A minibinder against a DMP19 domain protein

The starting design is a 68-residue helical minibinder that lays its first helix across a largely helical face of its target, the DNA mimic protein DMP19 C-terminal domain-containing protein from Planctomycetes bacterium Pla133. Every structure and outcome described here is a computational prediction, with no experimental check.

Target sequence: MHDEAMSDELLELASEVAFERLADAGGDPRDLQDPLRTIAIVYAAQGVIDNGGLRYLFEADWPGQPPYSLLSDAYRNIGAAREAQAIDAATALFDFADPQTDSDRRCELLAGPVGERIEALDGEFSDDIWRLLSTYAHAHARVFEDLRA

Starting design: MNRYLYLAIKYVKVGVPPSELRKQMPPKSPEAQRVFEEVARLIEEEGDVERARELIRRFYREEEEKRR

On the binder's first helix, L7, K10 and Y11 gather around target F19, and L7 also rests on target Y43, A44 and G47. The binder's N-terminal loop reaches target D50 and W130, while its loop from M25 to K28 makes backbone hydrogen bonds with target N51 and Y56. Binder R3, K10, K13 and R53 form salt bridges with the target's acidic D8, E12 and E16. All mutations are in the binder, and each mutant is made from, and compared with, the best design so far, called the parent sequence.

The first mutant combines K10L, Y11P and R53H, and the modelled interface deteriorates. In the parent sequence, K10 pairs with target E12 and hydrogen bonds to target Y43, Y11 lies against target F19, and R53 pairs with target E16. The mutant has no reliable predicted placement. Two positive charges are removed and a proline enters the first helix, so several causes are plausible.

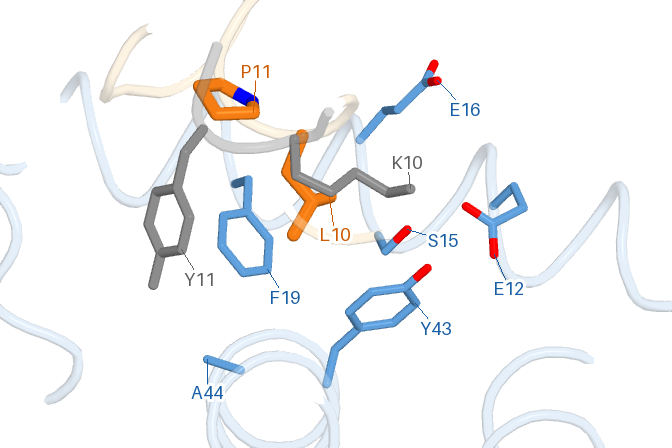
K10L and Y11P overlaid on the earlier pose near target E12, F19 and Y43, with old side chains gray, new ones orange and target residues blue. These views use one predicted model apiece and draw its polar contacts as dashes; a bond that most other predictions lack is treated as absent in the text.

Y11N on its own is expected to reduce affinity, and the model cannot settle on a binding mode. Asparagine is small and polar, and probably cannot replace the broad surface that the tyrosine ring offers target F19.

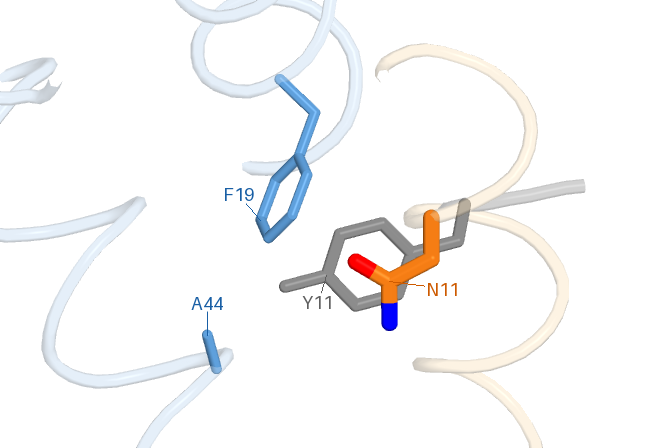
Y11N beside target F19 and A44.

With P27N, the modelled interface deteriorates and the binder's position becomes uncertain. P27 only grazes target N51, so direct contacts explain little. Proline may instead stiffen the loop whose backbone meets the target.

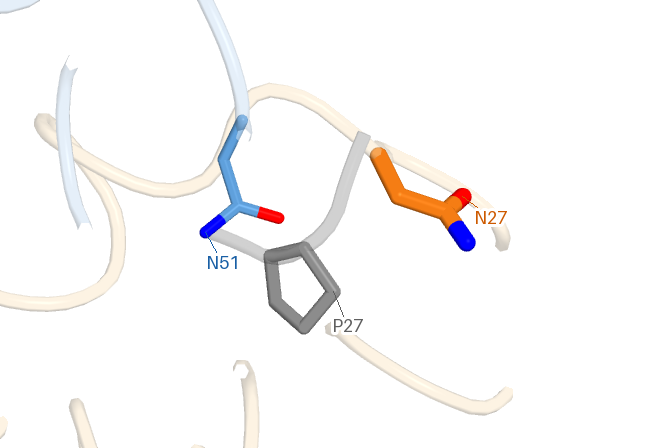
P27N beside target N51.

L7G and V14L together are expected to reduce affinity. L7 fills the space among target F19, Y43, A44 and G47, and V14, further along the helix, touches target E20 and A23. No dependable pose emerges. Glycine removes a central side chain and favors helices poorly, although the longer leucine at 14 may also contribute.

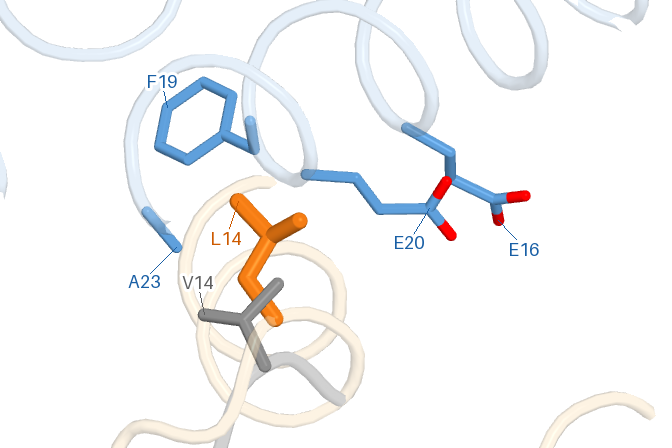
V14L overlaid on the earlier pose near target F19, E20 and A23.

L7I leaves the modelled interface about as good as before. Isoleucine keeps target A44 and G47 but lets go of F19 and Y43. The binder shifts, losing hydrogen bonds from its R3 and K10 while bringing its Y11 against target P63 and its K13 against target E20. Gains and losses seem to cancel, and the parent sequence retains leucine.

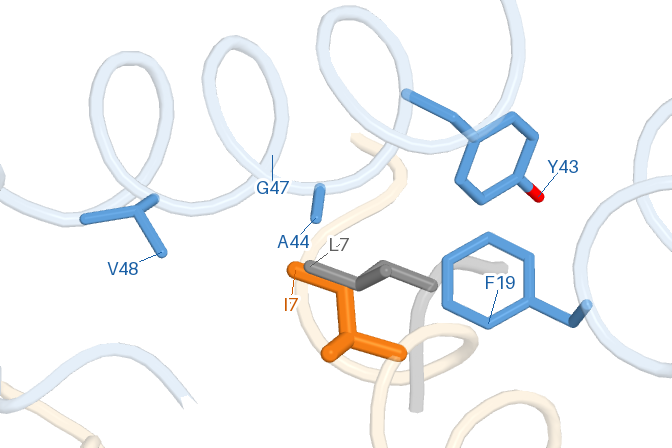
L7I among target F19, Y43, A44 and G47.

For the mutant carrying R3Q, L7H and Q24I, the modelled interface deteriorates, with no trustworthy pose. Glutamine cannot form R3's salt bridges to target D8 and E12, and histidine puts a polar ring into L7's hydrophobic site. Q24 binds target Y56 through a backbone hydrogen bond, which isoleucine could in principle keep. The three effects cannot be separated.

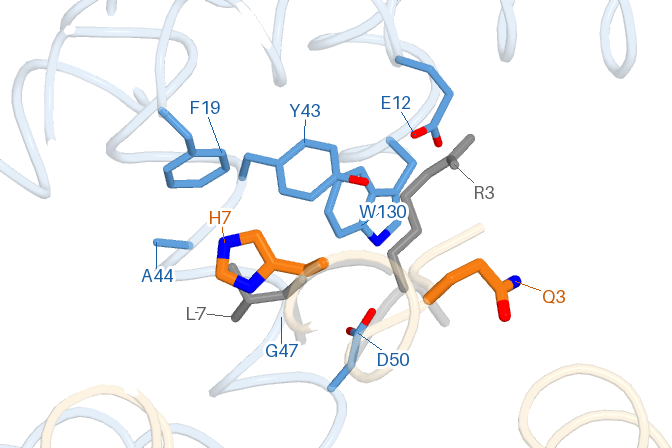
R3Q and L7H near target E12, F19, Y43, D50 and W130.

K10Y is expected to enhance affinity. The lysine's salt bridge to target E12 and hydrogen bond to target Y43 give way to a ring lying against target S15, E16, F19 and Y43. Binder K13 also gains contact with target F19 and a salt bridge to target E20, while binder R3 loses its links to target E12 and D50, and L7 leaves target F19. An aromatic ring between two target aromatics appears to be worth more than the lost charge pairs. K10Y joins the parent sequence.

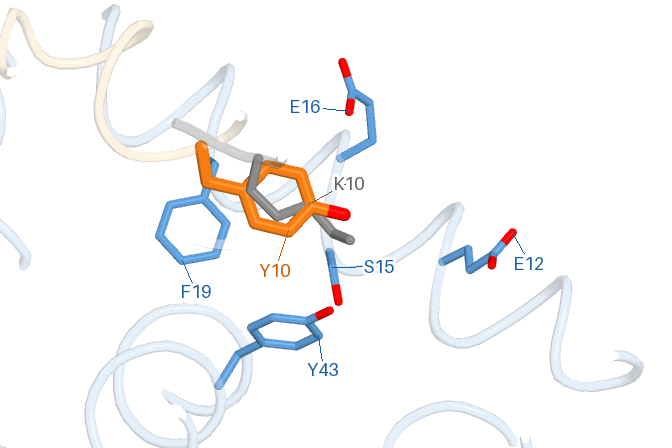
K10Y among target E12, S15, E16, F19 and Y43.

When K28S and R53L are combined, the modelled interface deteriorates sharply. K28 makes a backbone hydrogen bond to target N51 and lies along target N51, G52 and Y56, while R53, on the fourth helix, pairs with target E16. Serine is much shorter than lysine and leucine is uncharged. Either could account for the lack of a credible pose.

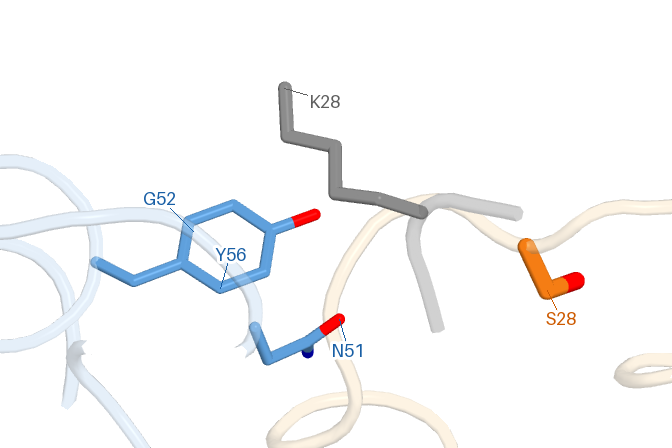
K28S overlaid on the earlier pose near target N51, G52 and Y56.

V14I, K28E and R61V are together expected to reduce affinity greatly, and the binder cannot be placed with confidence. V14 now nestles among target L22, A23, G27 and P63, where extra bulk may fit badly. K28E reverses a charge facing an acidic protein, and R61V removes another positive charge, though R61 hardly reaches target M6.

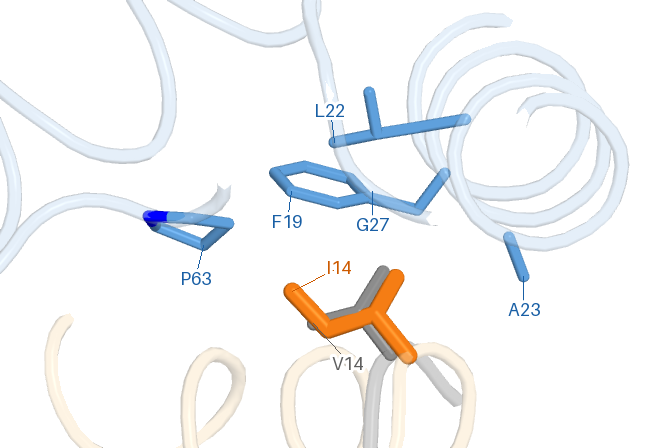
V14I among target L22, A23, G27 and P63.

R53N alone makes the modelled interface deteriorate severely, leaving no reliable pose. Short, neutral asparagine cannot reproduce the salt bridge to target E16. This suggests that the pairing helps position the binder, consistent with the earlier mutants containing histidine or leucine here.

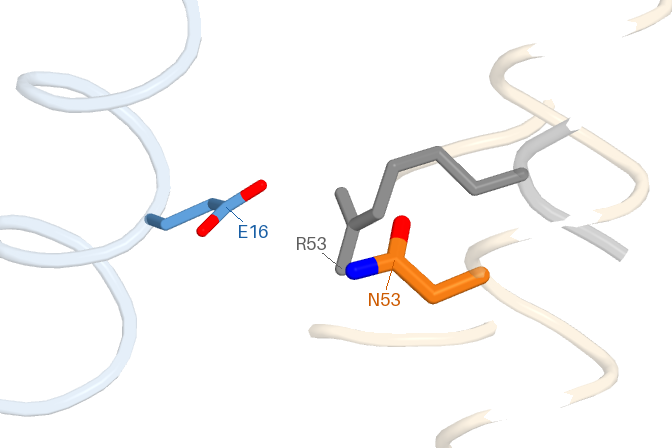
R53N opposite target E16.

A large drop in affinity is expected from K28I, which also leaves the binding mode unresolved. Lysine's hydrogen bond to target N51 uses the backbone, but its side chain evidently matters too. Taken with the serine and glutamate mutants, this hints that a long, flexible, positive residue suits the surface at target N51, G52 and Y56.

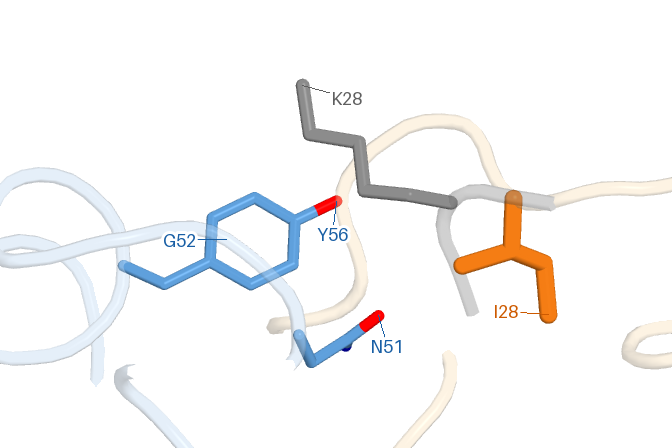
K28I overlaid on the earlier pose beside target N51, G52 and Y56.

With N2K, Y11W and V16M, the modelled interface improves greatly. In the parent sequence, Y11 touches target A44 and P63, and the larger tryptophan keeps both while reaching target F19 and W62. Methionine at loop position 16 settles on target P63, which valine only brushed. N2 rested on target D50, whereas K2 makes a backbone hydrogen bond to it and touches target W130. Binder M1 loses its hydrogen bond to that tryptophan, and L7 loses target Y43 and G47. Fuller coverage of the hydrophobic patch around target P63 is a plausible explanation, but no mutation is tested alone. All three are carried forward.

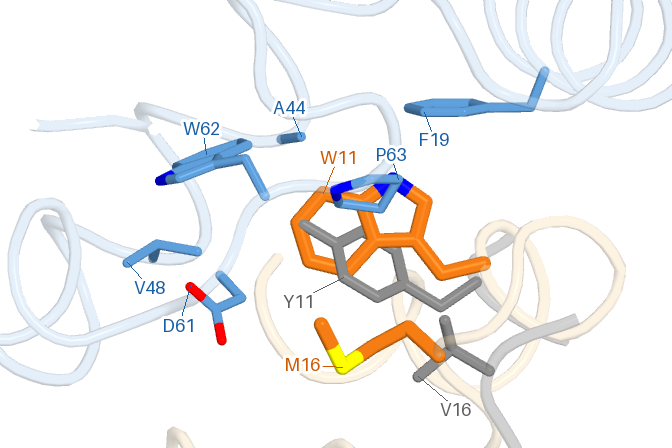
Y11W and V16M near target F19, A44, W62 and P63.

The combination of K2V, Y4F and R53E is expected to reduce affinity substantially. Valine gives up K2's contacts with target D50 and W130. Phenylalanine at 4 keeps target N51 but loses G47. Glutamate at 53 makes no lasting contact, replacing the partner of target E16 with a like charge, and binder M16 also leaves target P63. Given R53N, the charge reversal is a likely contributor.

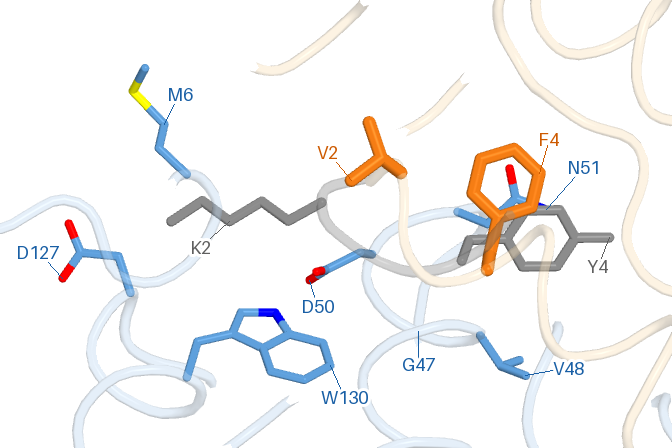
Y4F and K2V near target G47, D50, N51 and W130.

Y6W with M25V causes the modelled interface to deteriorate markedly. Tryptophan touches target Y43 just as Y6 did, adding no new partner. M25 spans target V48, Y56 and A60, and valine keeps only Y56 and the backbone hydrogen bond to target N51. Binder Q24 gains target D61, but K28 no longer lies against target N51. The shorter side chain may leave this loop poorly seated, though Y6W could share responsibility.

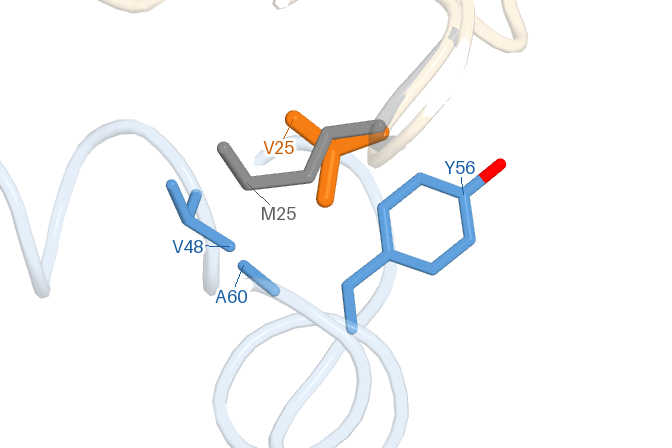
M25V beside target V48, Y56 and A60.

The mutant with L7F, K13R and E64D is expected to reduce affinity considerably, and has no convincing pose. L7 here touches only target A44, and phenylalanine may be too bulky beside the binder's Y10 and W11. The other mutations conserve charge: K13 barely reaches target A23, and E64 sits near the like-charged target D3. These sparse contacts do not establish a cause.

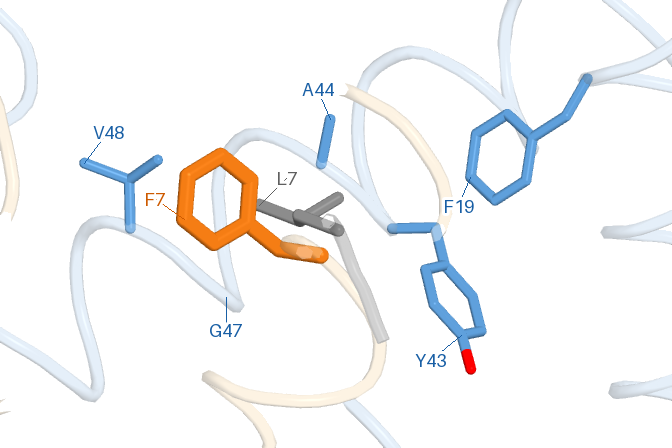
L7F among target F19, Y43, A44 and G47.

R3V and P26S are introduced together, and the modelled interface improves. Valine gives up R3's salt bridge to target E12 and hydrogen bond to the backbone of target A5, but stays against target Y43 and W130. Serine keeps P26's backbone hydrogen bonds to target N51 and Y56 without resting on the Y56 ring. The binder shifts, so that its M1 meets target L11 and W130 and its Y4 meets target V48, while K2 leaves target D50 and W130, and Y6 leaves target Y43. A more hydrophobic fit at the N-terminus may be the benefit, although serine's share is unknown. Both mutations enter the parent sequence.

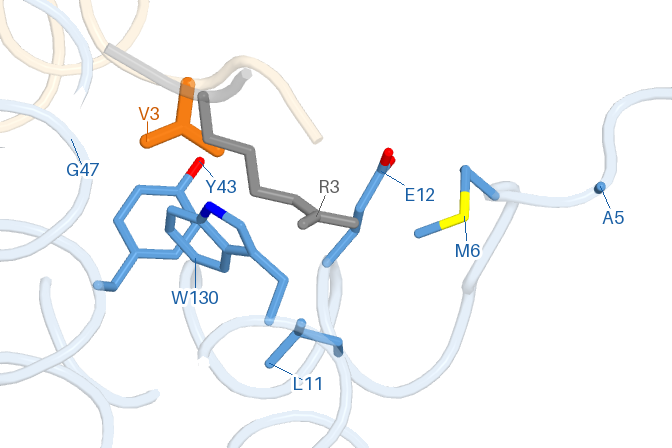
R3V near target L11, E12, Y43 and W130.

M1E paired with L7I is expected to reduce affinity steeply, with no well-defined pose. M1 lies on target L11 and W130, and L7 on target Y43 and A44. Since L7I was neutral earlier, suspicion falls on placing a negative charge against hydrophobic residues, although isoleucine may be less acceptable in this parent sequence.

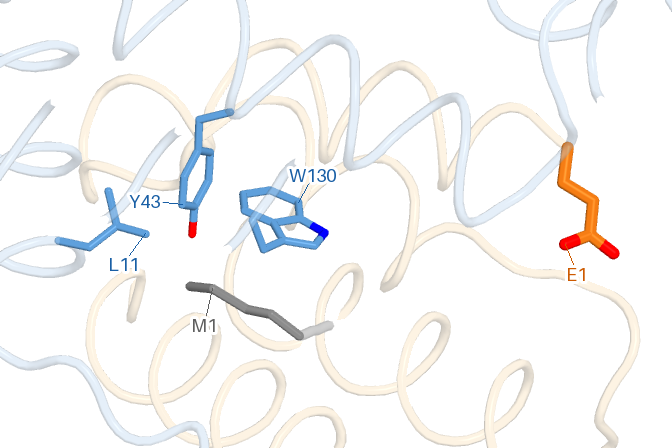
M1E overlaid on the earlier pose near target L11, Y43 and W130.

With M1Y and V14D, the modelled interface deteriorates greatly and the binder's placement is again uncertain. Tyrosine substitutes a rigid ring for the flexible methionine on target L11 and W130. Aspartate brings a charge into valine's nonpolar niche among target L22, A23 and P63, which would probably be costly, but neither mutation is isolated.

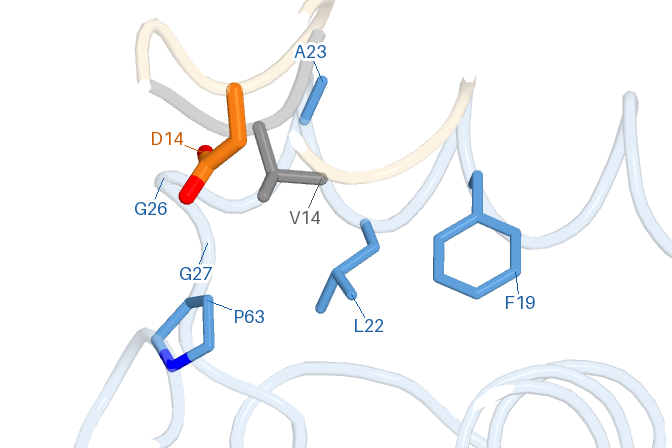
V14D overlaid on the earlier pose near target L22, A23 and P63.

The best design overall carries N2K, R3V, K10Y, Y11W, V16M and P26S. Its interface is predicted with confidence, and its expected affinity is much higher than that of the starting design.

Final design: MKVYLYLAIYWVKVGMPPSELRKQMSPKSPEAQRVFEEVARLIEEEGDVERARELIRRFYREEEEKRR

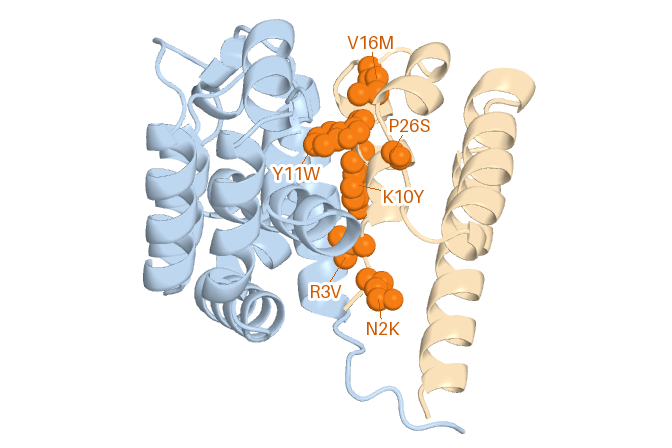
The final complex, with the target pale blue, the binder pale orange and side chains that differ from the start as orange spheres.

For this target, the predictions favor a first helix with large aromatics at its center: binder Y10 against target F19 and Y43, with a hydrogen bond to target S15, and W11 against target A44, W62 and P63. Compact aliphatic residues flank them, with leucine at 7 (isoleucine was tolerated once) and valine at 14. At the N-terminus, hydrophobic M1 and V3 cover target L11, Y43 and W130, while Y4 lies across target G47, V48, N51 and Y56. The following loop after the second helix supplies backbone hydrogen bonds to target N51 and Y56 through S26 and K28, and fares best with proline at 27 and lysine at 28. Arginine at 53 provides the salt bridge to target E16.

The clearest things to avoid, judging by single mutations, are a small polar residue at 11, asparagine at 27 or 53, and isoleucine at 28. Combined mutants argue more tentatively against acidic residues at 1, 14, 28 or 53, glycine or rings at 7, extra bulk at 14 and a shorter side chain at 25. Although the target is acidic, the predictions favor positive charge selectively: it is worth keeping at 28 and 53, while the best design has uncharged side chains at 3 and 10.